Side-chain preferences of a minibinder against a DUF3037 domain-containing protein

A phenylalanine on a strand of the target, a DUF3037 domain-containing protein, sat at the heart of this site, offering a ring to pack against and a backbone to pair with. Its partner was a minibinder of 92 residues.

Target sequence: MKKHAVSYAIIRFQPHVETEEFANIGIVLVAPRISYLDFRLETRRLGRLTSFFDSVEATTIRSVLKSYNLELKRIRDLAGHNGSGQSRFEFELSDNAEHLFHALTKDREGVIRFSEIRFAMTDSPKAKLDELFDYYVRQNFAGSVYREGLLEKHVRGILKLRDIGRNLKPMEFTDGLYSAKFPFVEIVQDKPRKVLKPIYLGQDEPSRILEHGNKWLFTINRLKEKMPPDVVVAVEGPKDSAKRRQAFHEAVEQFRVNNIKVVDGRNENELIGAMER

Starting binder sequence: GELEMVGEPLNMDDISEEEFVDMIEQLLEDKIDEKLLKKALDFAEKIYKELKSGKNLEREVTAEYKGKKVTIKAKLEVENGKKLVVQEVKIK

This is the structural model for those sequences.
């Protein structure tokens, strides 16, 4: 059975460029060898999106998504992908589909953005499109795992540029039943002396923010006897949604009342100050 | 001009060398010269063999022909089973 290589990108809604906060709202996919281009965009059940970005008018969100859906349909029709039986002769063929995909997904300014291009193998491009939509748009709406990875990368960059990272390495702590790995552990004289953990607390719902914060609070408290006493969490919170911000502040306070230092993961001076002591 | 792509993690038990090379061919065959493509596919085969053997956990190669370059960077993630991750396919 022949498998197809497909390229795809995640369609993101980012209404406030300066905050970098976004939600995953769709997938666009091309299978180059068979000139297949298709997409799926969440245009009907927008309550999740309007709750996530409560500073943006719901009518604006609906209008933007409606307009963009029409543009994606036009691009799909130009690529010759058409379930209605229309002739591809109306459009330039294989070069057109792949060219249109790359032109569409090129980095652009605006409220609709695209992820980096990713690729996969599949027996069925349409089935893969639905699978990706379910995974990214349904299950990972806020891109929280991705955002936590970006936060960790940012923290690593700061520490490297300031030459603080020489004695920092990833390390796992365990009490025999519970284990957790921490990416930044300062080692002095072969002993861990300080732990720094980046934590993204901008999940798609207030309860998920609290849940993620509580997971790390539990982890740190559970492993306290195996870890050094100097533990710092570098956090990043939501920029929109009053309820999500409230949950974020509550999660941060829970760390503080448990004697865990909290710094802004995007603030270089706070990071450096915490690591120099 | 540039094109960069990142691969979905692939379970090593679910993809053969032939399937991996075919995937790279399908991604590149209409974007670059045939001689550059052949070089890139030879490198893709080498990357697969080296990562599957366990000799190294990460490999980066660059093929060049007439001023055009293709870079393939891949790693083997072992934390949740052996997964081949193509970190980058870049045409420059």
């Amino acid at each position: 059975m022949k498998k197809h290589a497909v390229s795809y990108a995640i369609i993101r809604f980012q209404p406030h460029v300066e905050t970098e906060e976004f939600a995953n709202i769709g997938i666009v996919l091309v299978a180059p060898r068979i000139s297949y281009l298709d997409f799926r965009l969440e245009t009907r059940r927008l309550g999740r999106l309007t709750s996530f970005f409560d500073s943006v008018e719901a009518t604006t969100i609906r209008s933007v998504l409606k307009s963009y859906n029409l543009e994606l349909k036009r691009i799909r029709d130009l690529a010759g992908h058409n379930g209605s039986g229309q002739s591809r002769f109306e459009f330039e063929l294989s070069d057109n589909a792949e060219h249109l995909f790359h032109a569409l997904t090129k980095d652009r300014e605006g409220v609709i953005r695209f992820s980096e291009i990713r690729f996969a193998m599949t027996d069925s491009p349409k089935a893969k499109l639905d699978e990706l939509f379910d995974y990214y748009v349904r299950q990972n709406f806020a891109g929280s795992v991705y955002r936590e990875g970006l936060l960790e990368k940012h923290v690593r960059g700061i520490l490297k540029l300031r030459d603080i990272g020489r004695n920092l390495k990833p390390m796992e702590f365990t009490d025999g039943l519970y284990s957790a790995k921490f990416p930044f552990v300062e080692i002095v004289q072969d002993k861990p002396r300080k732990v720094l953990k980046p934590i993204y607390l901008g999940q798609d719902e207030p309860s998920r923010i609290l849940e993620h914060g509580n997971k790390w609070l539990f982890t740190i408290n559970r492993l306290k006897e195996k870890m050094p006493p100097d533990v710092v969490v570098a956090v990043e919170g939501p920029k929109d949604s009053a309820k999500r911000r409230q949950a974020f502040h509550e999660a941060v306070e829970q760390f503080r009342v448990n004697n865990i230092k909290v710094v802004d993961g995007r603030n270089e001076n706070e990071l450096i100050g915490a690591m120099e002591r | 001009g540039e094109l960069e792509m990142v691969g979905e993690p692939l379970n090593m038990d679910d993809i053969s060398e032939e399937e991996f090379v075919d995937m790279i061919e399908q991604l590149l065959e209409d974007k670059i010269d045939e001689k550059l493509l052949k070089k890139a596919l030879d490198f893709a085969e080498k990357i697969y063999k080296e990562l599957k053997s366990g000799k190294n956990l990460e490999r980066e190669v660059t093929a060049e022909y007439k001023g055009k370059k293709v870079t393939i960077k891949a790693k083997l993630e072992v934390e949740n089973g052996k997964k081949l991750v193509v970190q980058e396919v870049k045409i420059k």

All structures and binding effects below were predicted by computation, so experiments might tell a different story.

In the starting model, that residue, target Phe119, was surrounded by binder Met5 from the first strand, Met23 and Leu27 from the first helix, and Val86 and Val89 from the fourth strand. Binder Val6 and Glu8 hydrogen-bonded to its backbone, while the polar side chains of the first helix reached target Lys3 to Ala5, Arg33 and Glu98. Each mutant carried one binder mutation and was compared with the baseline, meaning the best design up to that point.

1. Glu25Lys, in the first helix, was predicted to stabilize the complex. Both the glutamate and the lysine only grazed target Arg33, so the contacts did not explain the gain. Charge alone would have argued against putting a lysine near an arginine. Lys25 became part of the baseline.

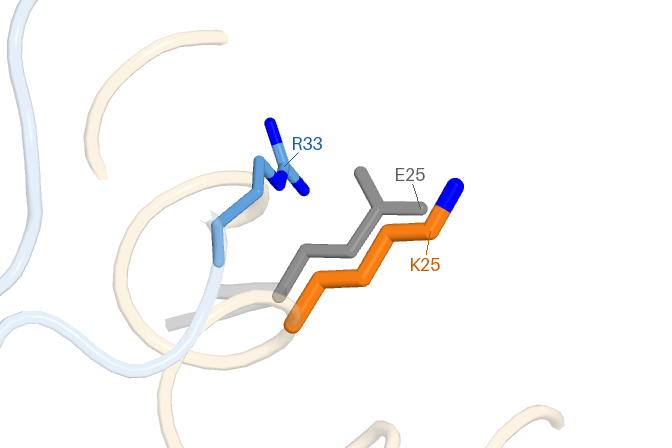
Glu25Lys, with the old side chain in gray, the new one in orange and target Arg33 in blue. The close-ups each come from a single predicted structure, whose polar contacts are dashed; the text goes by what most predictions agree on, which may be fewer bonds.

2. Lys25Tyr, at the same position, was predicted to destabilize the complex severely. The lysine had made only marginal contact with target Arg33, and the mutant could not be placed reliably on the target, which left the cause unclear. Possibly this spot suited a flexible, charged side chain better than a rigid ring. Lys25 stayed.

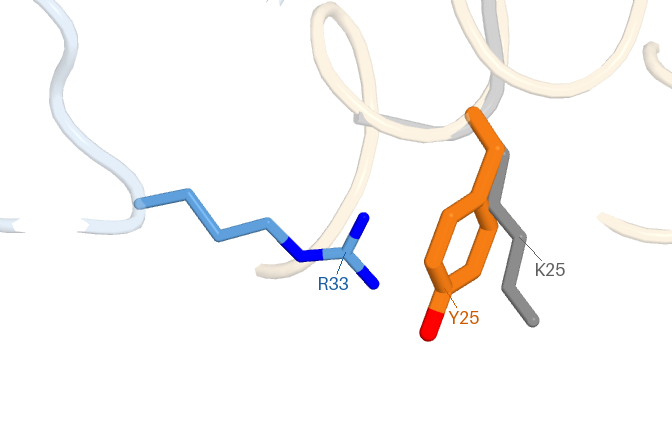
Lys25Tyr beside target Arg33, with the old binder laid onto the new pose.

3. With Leu27Tyr, the prediction was a strongly destabilized complex. From the first helix, the leucine had packed against target Ala5 and Phe119, whereas the tyrosine mutant gave no trustworthy binding geometry. A reasonable inference was that this nonpolar space had no room for a larger ring tipped with a hydroxyl. The baseline kept its leucine.

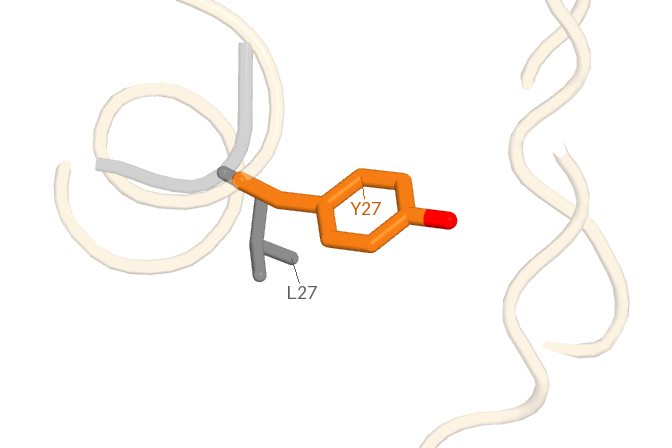
Leu27Tyr, with the old binder superimposed on the new pose and no target residue near enough to draw.

4. Gln26Phe was predicted to destabilize the complex by a wide margin. This first-helix glutamine had hydrogen-bonded to the backbone of target Lys3 and Ala5 while resting against His4, Ala5 and Arg33. The mutant's placement was uncertain, but a phenyl ring cannot make such bonds, so it probably left those backbone groups without a partner. The mutation was dropped.

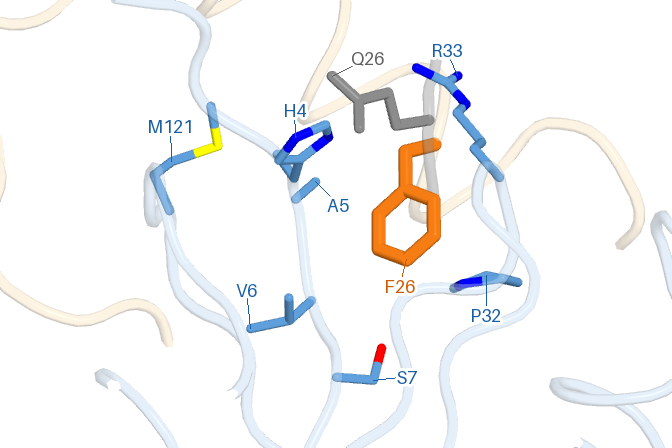
Gln26Phe among target His4, Ala5, Val6, Ser7, Pro32, Arg33 and Met121.

5. In the first strand, Met5Leu was predicted to destabilize the complex. The methionine had lain across target Ile117 and Phe119, and no dependable pose emerged for the leucine mutant. Leucine is similarly hydrophobic but shorter and branched, which suggested that shape mattered here. Met5 remained in the baseline.

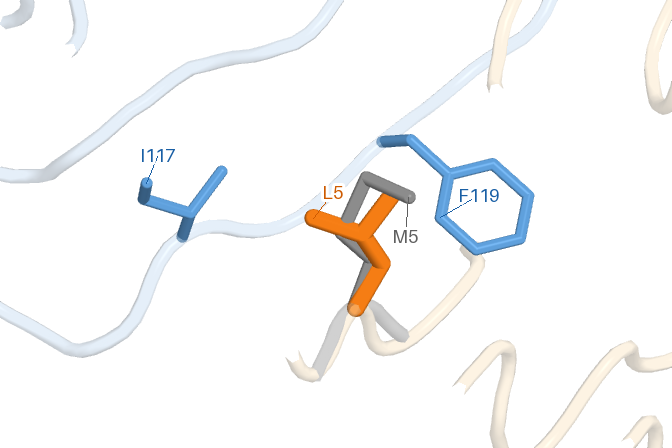
Met5Leu with target Ile117 and Phe119, the old binder overlaid on the new pose.

6. Gln26Arg greatly destabilized the modelled complex. The glutamine's bonds to the backbone of target Lys3 and Ala5 could not be compared with new contacts, because the mutant's position was poorly defined. Arginine is polar too, but it is longer and its side chain only donates hydrogen bonds. It may have overshot the backbone or brought unwelcome charge toward target Arg33. Gln26 was retained.

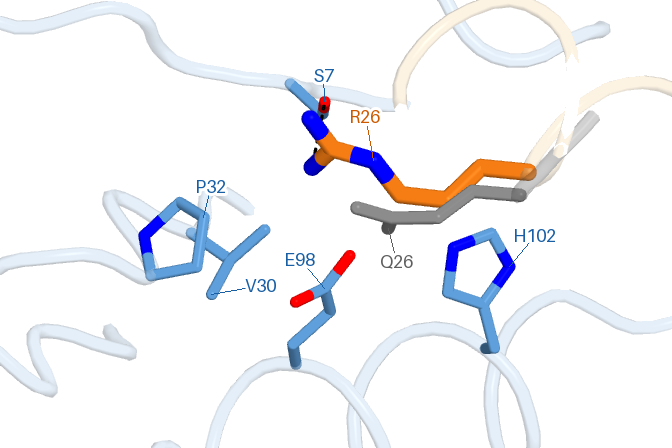
Gln26Arg with target Ser7, Val30, Pro32, Glu98 and His102, the old binder laid onto the new pose.

7. Gly7Phe, in the first strand, was predicted to destabilize the complex sharply. The glycine had hardly touched target Phe119, but it lay between binder Val6 and Glu8, both paired with that residue's backbone. A bulky ring could have crowded this close approach or strained the binder's own fold, although the mutant yielded no reliable pose to confirm either idea. The glycine stayed.

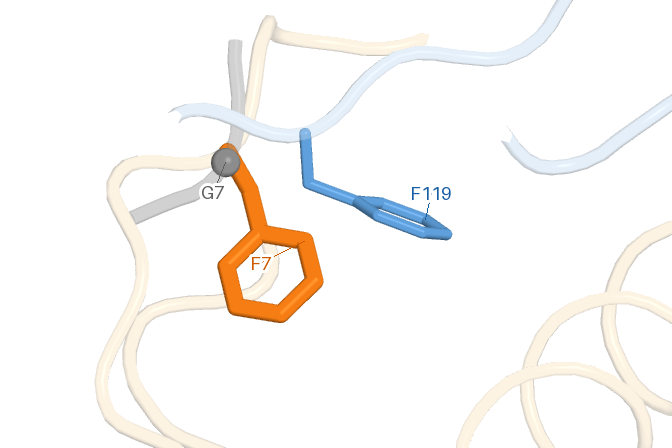
Gly7Phe next to target Phe119.

8. For Met5Tyr, the computed effect was to destabilize the complex. The tyrosine preserved the methionine's packing on target Ile117 and Phe119, and added both packing and a hydrogen bond with target His102. Elsewhere, however, binder Gln26 lost its bond to the backbone of target Lys3 and its contact with His4, and binder Leu27 came away from target Ala5. The larger ring seemed to gain local contacts at the expense of how the first helix sat. It was not carried forward.

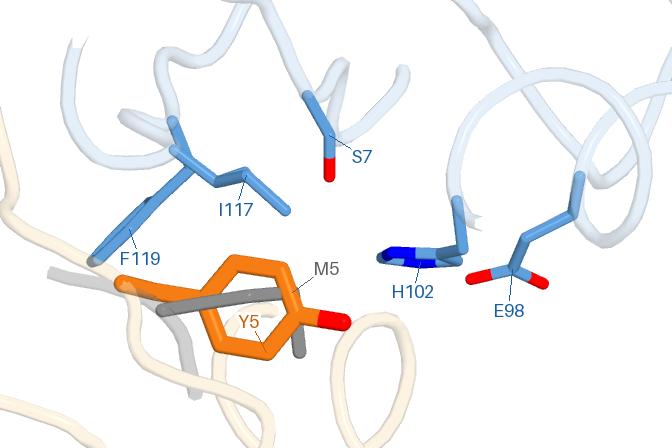
Met5Tyr with target Ser7, Glu98, His102, Ile117 and Phe119.

9. Asp30Ser, in the first helix, was predicted to stabilize the complex. The aspartate had held its negative charge close to target Glu98, whereas the serine formed a hydrogen bond with that glutamate. A small, neutral hydroxyl is a natural partner for a carboxylate, and the benefit plausibly came from exchanging a repulsion for an attraction. Ser30 joined Lys25 in the baseline.

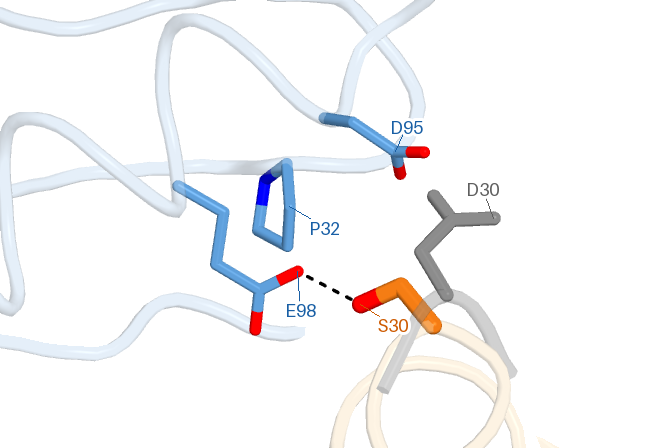
Asp30Ser with target Pro32, Asp95 and Glu98.

10. Gln26Tyr left the predicted complex heavily destabilized. Where the glutamine had bonded to the backbone of target Lys3 and Ala5, the tyrosine mutant had no well-determined binding mode. Its hydroxyl can hydrogen-bond, but from the far end of a rigid ring. Taken with the phenylalanine and arginine results, this suggested that the position needed the size and reach of glutamine's amide. The baseline was unchanged.

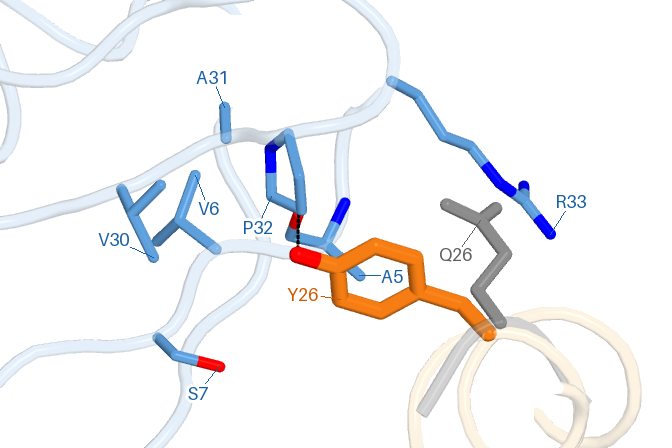
Gln26Tyr with target Ala5 to Ser7 and Val30 to Arg33, the old binder superimposed on the new pose.

11. Met5Leu, now made on the baseline containing Ser30, was predicted to destabilize the complex. This time the contacts could be read, and the leucine touched target Ile117 and Phe119 just as the methionine had. The identity of the partners therefore did not account for the loss. Methionine's slim, flexible chain may simply have fitted them better than either a branched leucine or a bulky tyrosine. Met5 was kept.

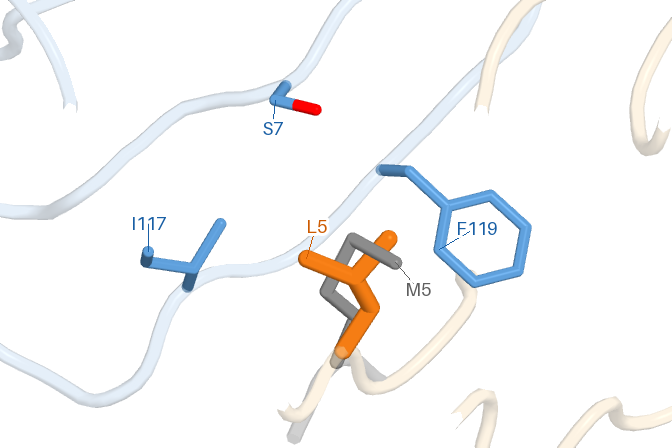
Met5Leu with target Ser7, Ile117 and Phe119.

12. Glu4Lys, in the first strand, stabilized the complex in the prediction. Old and new side chains alike merely brushed target Ile117, so no direct contact explained the improvement. Longer-range electrostatics or an effect within the acidic binder itself were possibilities. Lys4 entered the baseline alongside Lys25 and Ser30.

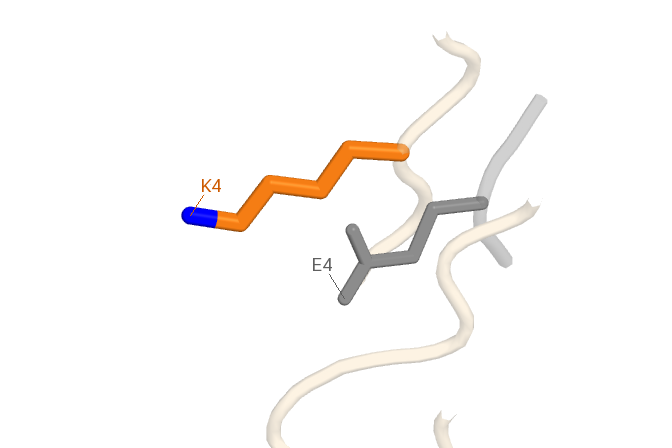
Glu4Lys, with no target residue close enough to be shown.

13. Glu29Arg, in the first helix, was predicted to destabilize the complex greatly. The glutamate had formed a salt bridge with target Arg33, and the arginine put a positive charge beside it instead. Binder Gln26 also lost its packing on target His4, and binder Ser30 its hydrogen bond to target Glu98. Binder Lys25 no longer sat so close to Arg33, but any relief from that was apparently outweighed. Glu29 stayed.

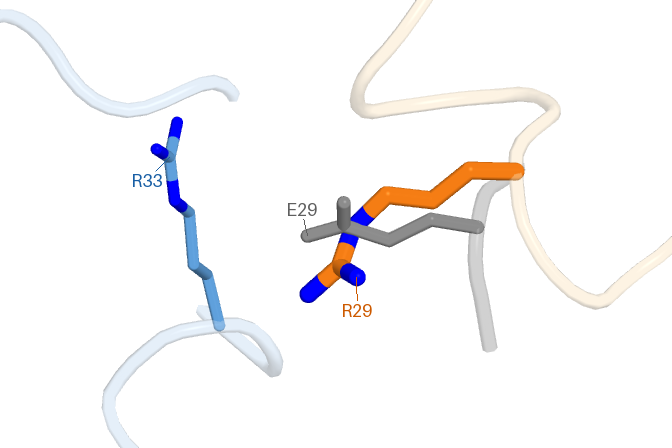
Glu29Arg beside target Arg33.

14. Glu29Ile produced a large predicted destabilization of the complex. The salt bridge to target Arg33 disappeared, the isoleucine packed against target His102, and binder Lys25 again lost its like-charge proximity to Arg33. Since a neutral replacement fared badly as well as a positive one, the missing salt bridge was the likeliest common cause. The baseline held on to the glutamate.

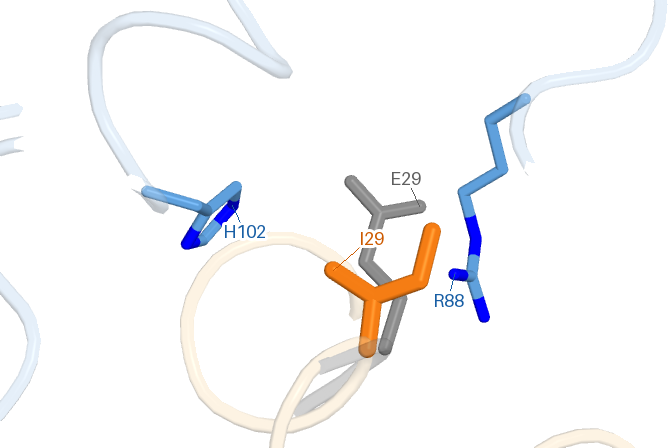
Glu29Ile with target Arg88 and His102, the old binder overlaid on the new pose.

15. Val6Tyr, in the first strand, was predicted to leave the stability of the complex about unchanged. The backbone hydrogen bonds to target Ile117 and Phe119 persisted, and the ring added a contact with target Glu116 that brought no clear benefit. This position appeared to work mainly through its main chain, which either strand-friendly residue could supply. Val6 was left in place.

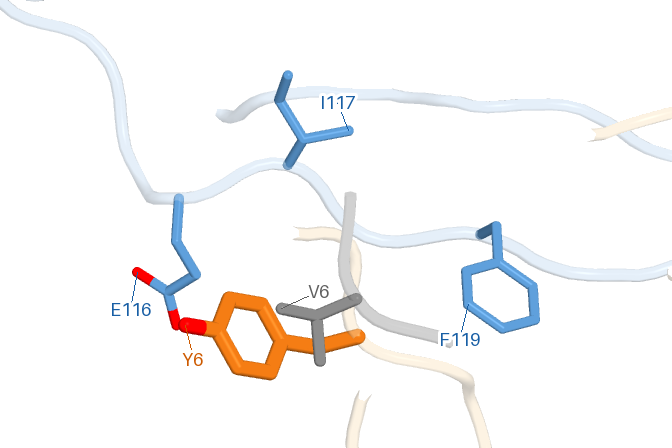
Val6Tyr with target Glu116, Ile117 and Phe119.

The best design overall combined Glu4Lys, Glu25Lys and Asp30Ser. It was predicted to form a far more stable complex than the starting binder, and its interface was modelled with confidence.

Final binder sequence: GELKMVGEPLNMDDISEEEFVDMIKQLLESKIDEKLLKKALDFAEKIYKELKSGKNLEREVTAEYKGKKVTIKAKLEVENGKKLVVQEVKIK

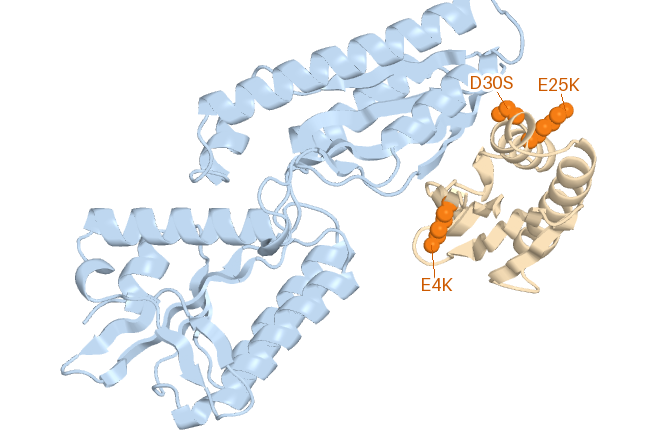
The whole final complex, with the target in pale blue, the binder in pale orange and the side chains that differ from the start as orange spheres.

Against this target, the predictions favored a closely fitted hydrophobic cluster around Phe119, supplied by binder Met5, Met23, Leu27, Val86 and Val89. Methionine was preferred to leucine or tyrosine at position 5, and leucine to tyrosine at 27, while the other cluster positions were not varied. Next to the cluster, binder positions 6 and 8 paired with the target's backbone. Position 6 accepted valine or tyrosine, and the intervening position 7 did far better with glycine than with phenylalanine.

Around that core, the predictions favored matched polar partners: binder Gln26 for the backbone of target Lys3 and Ala5, an acidic Glu29 for target Arg33, and a small, neutral Ser30 for target Glu98. Salt bridges from binder Glu8, Asp22 and Lys31 to target Lys128, Arg33 and Glu98, respectively, completed the modelled rim, though they went untested. Lysine was preferred to glutamate at binder positions 4 and 25, for reasons the contacts did not reveal. The choices the predictions argued against were aromatic rings at binder positions 5, 7, 25, 26 and 27, arginine at 26, an acid at 30, and giving up the acid at 29.